Scientist: A proline sits between an alanine and a glycine in a loop of our target, offering a rigid, nonpolar ring and no backbone hydrogen to donate. The target is the G5 domain of resuscitation-promoting factor RpfB from Mycolicibacterium smegmatis, and the binder is an antibody Fv.

The target sequence is: VTRMRIEKVTERVPLAPGNERIEDPTMNMSRQVVEDPGAPGLQDVTFAIAKVNGVETGRLPVANQVIEPARNGVLRVGAKP

The starting design is: VH: QVQLQESGPGLVKPSETLSLTCTVSGFSISDYDLHWVRQAPGKGLEWLGVINKGGVTYYNTPFTSRLTISVDTSKNQFSLKLSSVTAADTAVYYCARLDQLVLDHWGQGTLVTVSS VL: EIVLTQSPDFQSVTPKEKVTITCRASQSVNIFLHWYQQKPDQSPKLLIKHASQLESGIPSRFSGSGSGTDFTLTINSLEAEDAATYYCQQTMFYPYTFGQGTKLEIK

The two are predicted to dock like this:
């Protein structure tokens, strides 16, 4: 007999940092410097998980909660021709 | 299926530039952060740097003046150049893909020997 | 830079025994600590991601635990094929760093 079930599970997963760009007219346009690499954050994602005979066959995110926001990185880019 | 493969010369003379290419299949390099890692014979793993999906690079501190990582989106390739090499740069070089802040797929590695 | 210190550096182990490897970070890396297995002449293979999540295709005898600064990889009933060097890696802060490695041998 095939048994299909939907379960909910919450997993803690990363939030990737984004980047902000700052133009520096005193630097050659071919240069870039990472001023702050940033840091990942955390979120809890709740999935609806489909299982067939106890084996996961698919999952869909149905809710999330940010635990710790990511800190965006800062990139300084040269703007001098 | 995701694959990465390093290629380039296995022997480089001191003071010259080491140049490697990573060719990928099963994904677009524009969608992932792309990393280089190396391992000297008998030693541990050393992270070299990254080019992220926005084209921004970050290099490990010892390599900031010598390392260049770049992409060629049209060929689905990214590359490494390490200038002014010495015997200390002899290592197996790996390319790798970052997904969800973990290096989930690695190339098989290519040995580069720096010798006269 | 975040230093990851593994313990032990080397361990000779009898099959079917439980093996515990630790990784200590010099400052918190939250859950962004991962474990790799490397056999001779092979590239590293991801075992555990985000401290405790088993990678698809990896046998369930492998498990990971910890957060912050103290992390553990456990092999619960060692098999001969598990002889390898194991590395932890953090991806919270650049530069990304690896532990020095733990070599496991079979008695």
């Amino acid at each position: 007999v095939t048994r299909m079930r939907i379960e909910k599970v919450t997993e803690r997963v990363p939030l990737a940092p984004g980047n902000e760009r700052i133009e520096d007219p005193t630097m050659n346009m071919s240069r870039q410097v990472v001023e702050d690499p940033g840091a990942p954050g955390l979120q809890d994602v709740t999935f609806a998980i489909a299982k067939v005979n106890g084996v996961e066959t698919g999952r869909l995110p149905v809710a999330n909660q940010v635990i710790e926001p990511a800190r965006n990185g800062v990139l300084r880019v040269g703007a001098k021709p | 299926q995701v694959q990465l493969q390093e290629s380039g010369p296995g022997l480089v003379k001191p003071s010259e530039t080491l140049s490697l290419t990573c060719t990928v299949s099963g994904f677009s390099i524009s969608d992932y952060d792309l990393h280089w890692v190396r391992q000297a014979p008998g030693k541990g793993l050393e992270w070299l740097g990254v080019i992220n999906k926005g084209g921004v690079t970050y290099y490990n501190t010892p390599f900031t003046s010598r390392l260049t990582i770049s992409v060629d989106t049209s060929k689905n390739q990214f590359s490494l150049k390490l200038s002014s090499v010495t015997a200390a740069d002899t290592a197996v070089y790996y390319c790798a893909r970052l997904d969800q802040l973990v290096l989930d797929h690695w190339g098989q590695g290519t040995l580069v020997t720096v010798s006269s | 830079e975040i230093v990851l210190t593994q313990s032990p550096d080397f361990q000779s182990v009898t099959p079917k025994e439980k093996v515990t490897i630790t990784c200590r970070a010099s400052q918190s890396v939250n859950i962004f600590l991962h474990w790799y297995q490397q056999k001779p002449d092979q590239s590293p293979k991801l075992l555990i991601k985000h401290a405790s999540q088993l990678e698809s295709g990896i046998p369930s005898r492998f498990s990971g635990s910890g957060s912050g600064t103290d992390f553990t990889l456990t092999i619960n009933s060692l098999e001969a094929e598990d002889a390898a060097t194991y590395y932890c890696q953090q991806t919270m802060f650049y530069p990304y760093t690896f532990g020095q490695g733990t070599k496991l041998e079979i008695k």

Colleague: Every structure and binding outcome we discuss comes from a computer prediction, and none is measured. Numbering runs sequentially along each chain, without any antibody convention. Each round mutates the best design so far, the incumbent. The starting design has no reliable placement on the target.

Scientist: After heavy-chain Val56Ile, does predicted binding go down?

Colleague: No, it is predicted to stay about level. Isoleucine adds a carbon to a branched, nonpolar side chain in CDR-H2. Neither version docks convincingly, so there are no trustworthy contacts to compare. Valine stays.

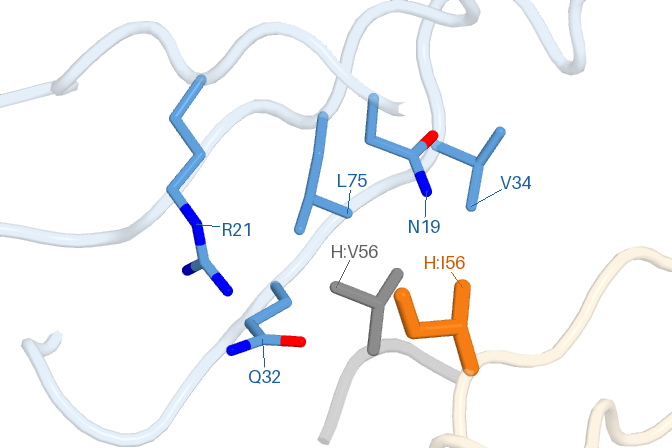
Heavy-chain Val56Ile, with the old side chain gray, the new one orange, and target Asn19, Arg21, Gln32, Val34 and Leu75 blue. Only one of the repeated predictions is pictured each time, with dashes for its possible hydrogen bonds; the discussion ignores those that don't recur across predictions.

Scientist: Suppose someone swaps in light-chain Phe93Met. Is that an upgrade?

Colleague: No, a predicted downgrade. CDR-L3 trades an aromatic ring for a flexible, sulfur-containing chain. The placement is uncertain before and after, so contacts cannot explain the loss. Phenylalanine is kept.

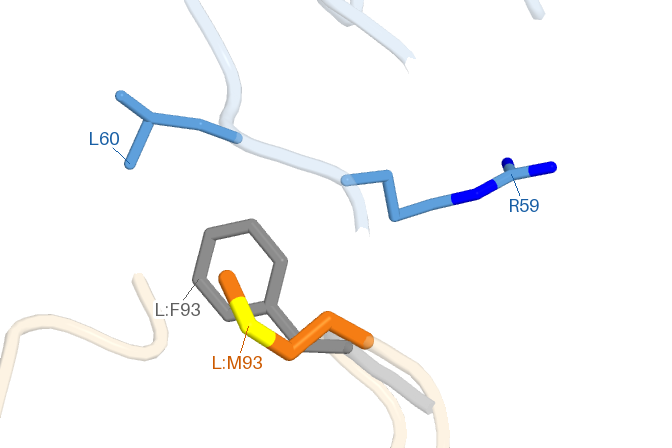
Light-chain Phe93Met, with the old binder laid onto the new pose and target Arg59 and Leu60 drawn.

Scientist: True or false: light-chain Met92Val strengthens predicted binding.

Colleague: False; modelled binding gets weaker. Valine is shorter than methionine and branches close to the backbone, so this CDR-L3 position may need more reach. That is only a guess while neither design settles on the target. Methionine remains.

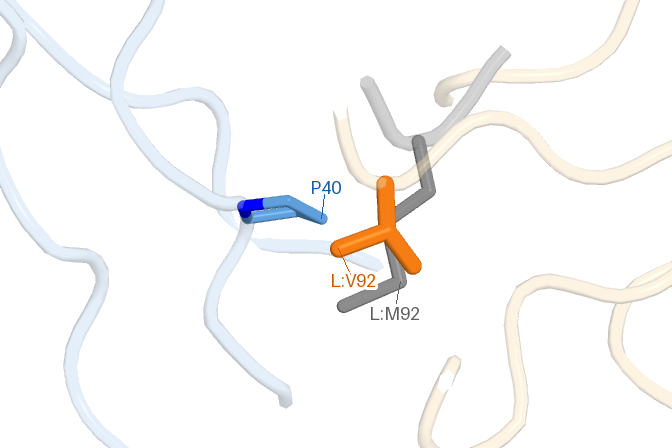
Light-chain Met92Val, shown with target Pro40.

Scientist: Might heavy-chain Tyr58Leu be expected to bind more poorly?

Colleague: Yes, poorer binding is expected. Leucine keeps nonpolar bulk in CDR-H2 but gives up the flat ring and its hydroxyl. With no dependable complex for either version, I cannot say which feature matters. The mutation is dropped.

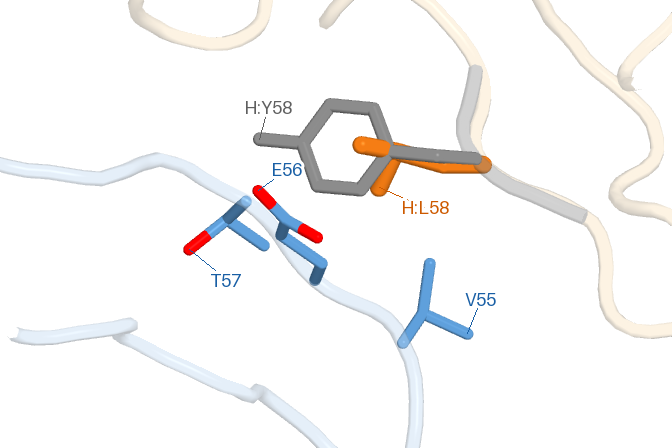
Heavy-chain Tyr58Leu, with the old binder overlaid on the new pose and target Val55, Glu56 and Thr57 drawn.

Scientist: Is heavy-chain Thr57Ala expected to leave the target bound more firmly than the incumbent does?

Colleague: No, less firmly, according to the prediction. Alanine removes a hydroxyl and the branching that favors an extended backbone, which might alter CDR-H2. Docking is again unresolved on both sides of the change, and the starting design is still the incumbent.

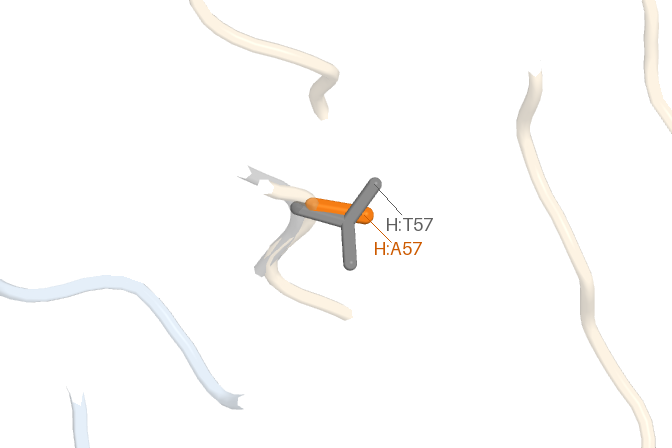
Heavy-chain Thr57Ala, with the old binder laid onto the new pose and no target residue near enough to draw.

Scientist: Would heavy-chain Asn52Tyr + light-chain Phe32Met be predicted to bind less well than the incumbent?

Colleague: No, far better binding is predicted, and a well-defined complex now appears. Heavy-chain Tyr52 in CDR-H2 rests against target Val34, while light-chain Met32 in CDR-L1 lies against target Pro14 and Pro40, the loop proline you describe. Those surfaces are nonpolar, so plausibly the tyrosine ring covers the valine and the pliable methionine adapts to the prolines. The mutations arrive together, so neither can take sole credit. Both are carried forward.

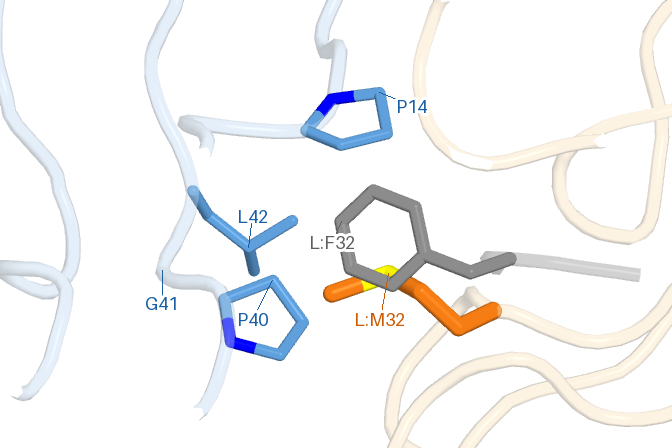
Light-chain Phe32Met, shown with target Pro14, Pro40, Gly41 and Leu42.

Scientist: With light-chain Asn30Ser, does modelled binding go down?

Colleague: No, predicted binding goes up instead. The asparagine in CDR-L1 makes a hydrogen bond to target Glu68, whereas serine gives that up and only grazes target Leu42. Heavy-chain Val56 also loses its contact with target Val34, so the contacts do not explain the gain. An exposed hydrogen bond competes with water and may be worth little here. Serine joins the incumbent.

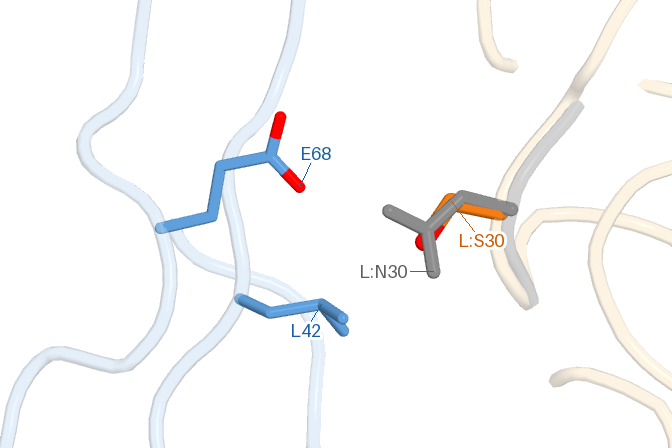
Light-chain Asn30Ser, shown with target Leu42 and Glu68.

Scientist: Suppose heavy-chain Tyr58Met + heavy-chain Gln100Ile go in. Would that be an upgrade?

Colleague: No, a large predicted downgrade. In the incumbent, heavy-chain Tyr58 sits against target Val34 and Pro37, and heavy-chain Gln100 in CDR-H3 brushes target Pro14. The variant no longer has a credible placement. Losing the tyrosine ring is a reasonable suspect, since leucine also does worse there, but the isoleucine could contribute too. Neither mutation is kept.

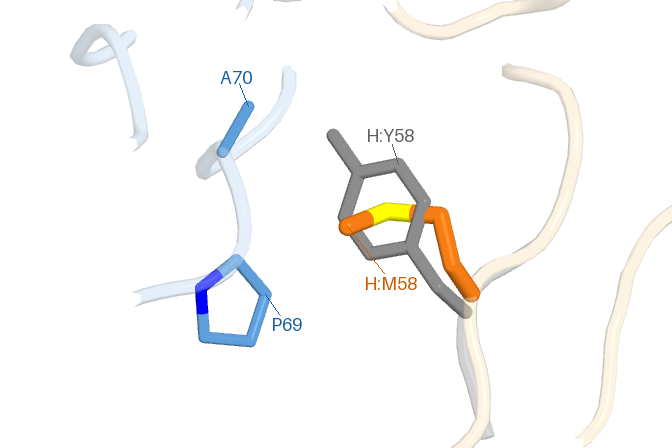
Heavy-chain Tyr58Met, with the old binder superimposed on the new pose and target Pro69 and Ala70 drawn.

Scientist: True or false: light-chain Met92Glu strengthens predicted binding.

Colleague: False; computed binding gets much weaker. Methionine presses against target Pro40, and with glutamate the whole arrangement becomes uncertain. The likely reason is that a carboxylate is costly to pull out of water, and a proline ring offers no charge or hydrogen-bond donor in return. The incumbent stands.

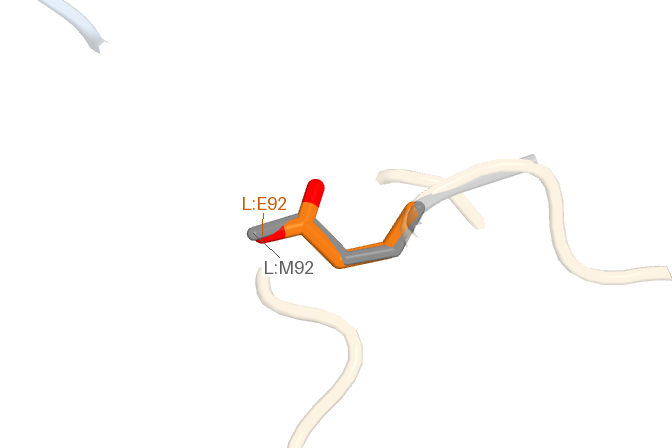
Light-chain Met92Glu, with the old binder laid onto the new pose and no target residue within drawing range.

Scientist: Might heavy-chain Gly54Leu be expected to bind more poorly?

Colleague: No, it is expected to bind slightly better. Glycine at this CDR-H2 position has no consistent contact with the target, while leucine just reaches target Arg21. Nearby, heavy-chain Val56 regains its contact with target Val34. The small benefit may come from the added surface or from how the loop sits. Leucine is carried forward.

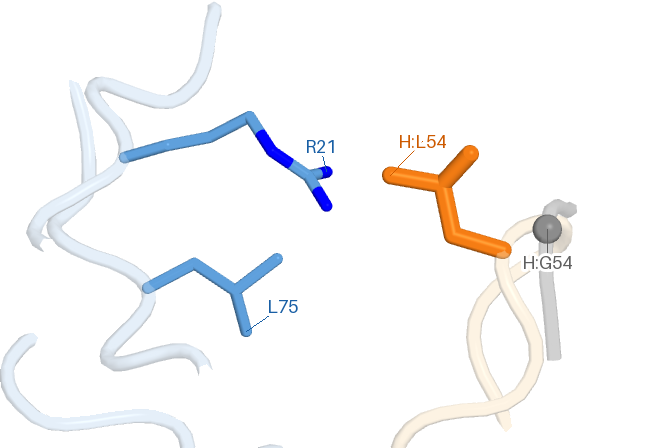
Heavy-chain Gly54Leu, shown with target Arg21 and Leu75.

Scientist: I'm curious whether heavy-chain Leu101Ile is expected to hold the target more firmly than the incumbent does.

Colleague: Yes, more firmly in the prediction. Leucine in CDR-H3 already nestles against target Pro14 and Pro40. Isoleucine keeps those partners and adds target Ala16. The side chains are the same size, so moving the branch toward the backbone probably gives a closer fit to this nonpolar patch. This variant becomes the incumbent.

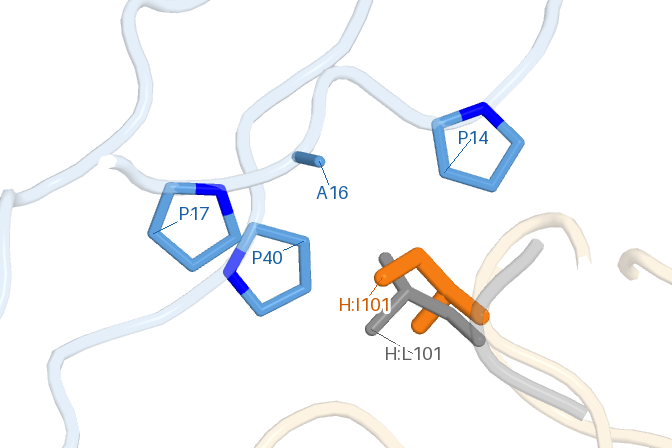
Heavy-chain Leu101Ile, shown with target Pro14, Ala16, Pro17 and Pro40.

Scientist: Would weaker binding be expected from heavy-chain Tyr52Leu?

Colleague: Yes, far weaker binding is predicted. In the incumbent, the tyrosine only skims target Val34 and Pro37, yet with leucine the antibody cannot be placed reliably. Such light contacts do not account for so large a loss. Nonpolar character alone seems insufficient, and the ring or hydroxyl may help shape the binding surface. Tyrosine stays.

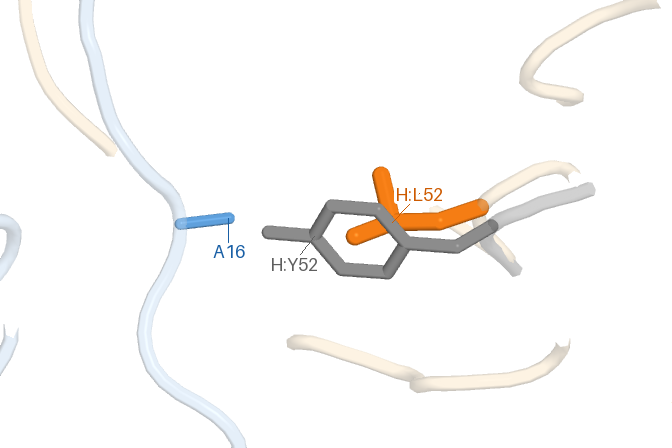
Heavy-chain Tyr52Leu, with the old binder overlaid on the new pose and target Ala16 drawn.

Scientist: After heavy-chain Gln100Tyr, does computed binding go down?

Colleague: Yes, predicted binding goes down. Tyrosine makes only glancing contact with target Pro14, as glutamine does. Elsewhere, light-chain Met32 gains contact with target Leu42, while light-chain Ile31 loses target Val13. Perhaps the bulkier ring shifts the interface without finding a useful surface of its own. Glutamine is retained.

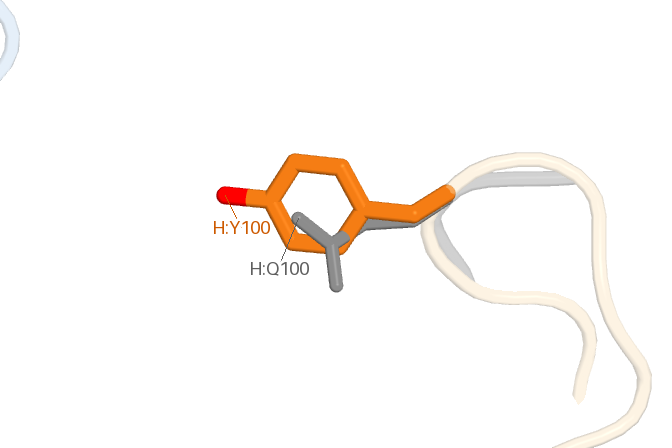
Heavy-chain Gln100Tyr, with no target residue close enough to draw.

Scientist: Suppose someone swaps in light-chain Met92Tyr. Is that an upgrade?

Colleague: No, the prediction is more of a wash. Tyrosine covers target Pro40, as methionine does, and also meets target Ala39 without a clear benefit. Alongside valine and glutamate, this suggests that the position suits a large, uncharged side chain, whether flexible or aromatic. The incumbent keeps methionine.

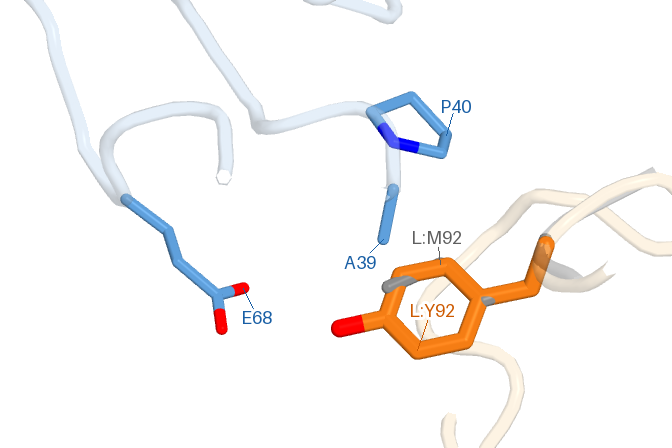
Light-chain Met92Tyr, shown with target Ala39, Pro40 and Glu68.

Scientist: Which design comes out best overall?

Colleague: The one carrying heavy-chain Asn52Tyr + Gly54Leu + Leu101Ile and light-chain Asn30Ser + Phe32Met. It is predicted to bind far better than the start, and its interface is modelled with confidence.

Its sequence is: VH: QVQLQESGPGLVKPSETLSLTCTVSGFSISDYDLHWVRQAPGKGLEWLGVIYKLGVTYYNTPFTSRLTISVDTSKNQFSLKLSSVTAADTAVYYCARLDQIVLDHWGQGTLVTVSS VL: EIVLTQSPDFQSVTPKEKVTITCRASQSVSIMLHWYQQKPDQSPKLLIKHASQLESGIPSRFSGSGSGTDFTLTINSLEAEDAATYYCQQTMFYPYTFGQGTKLEIK

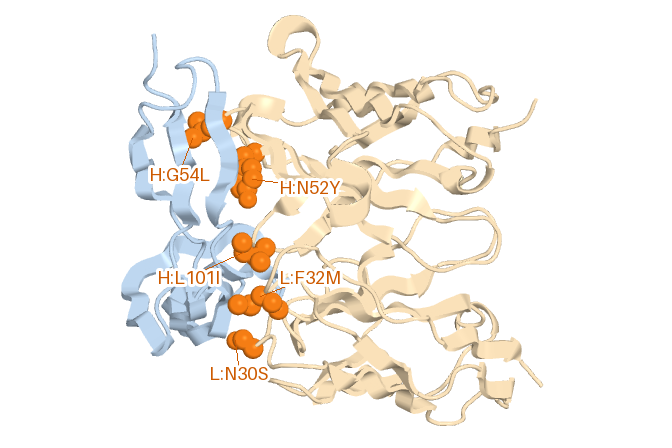
The whole final complex, with the target pale blue, the binder pale orange, and side chains that differ from the start as orange spheres.

Scientist: So what does this target want from a binder?

Colleague: The predictions favor close nonpolar packing around its prolines. Heavy-chain Ile101 and light-chain Met32 each span target Pro14 and Pro40, with light-chain His50 joining at the former and light-chain Met92 at the latter. Aromatic rings cover the neighboring surface: heavy-chain Tyr58 on target Val34 and Pro37, light-chain Tyr94 on target Pro37, and light-chain Phe93 on target Ala39.

Along the target's strands, heavy-chain Val56 meets target Gln32, Val34 and Leu75, and light-chain Ile31 meets target Arg12, Val13 and Leu42. Light-chain Gln53 adds a hydrogen bond to the backbone of target Arg12. Light-chain positions 31, 50, 53 and 94 are never varied, so their preferences are unknown.

Scientist: And which side chains should a designer choose or avoid?

Colleague: On the heavy chain, the predictions favor tyrosine at 52 and 58, isoleucine over leucine at 101 and, slightly, leucine over glycine at 54. On the light chain, they favor serine over asparagine at 30, methionine or tyrosine at 92, and phenylalanine at 93, though that last comparison lacks a reliable complex. Light-chain Met32 has support only as part of a pair. They argue against leucine in place of either of those heavy-chain tyrosines, alanine at heavy-chain 57, tyrosine at heavy-chain 100, and a short or negatively charged side chain at light-chain 92, facing target Pro40.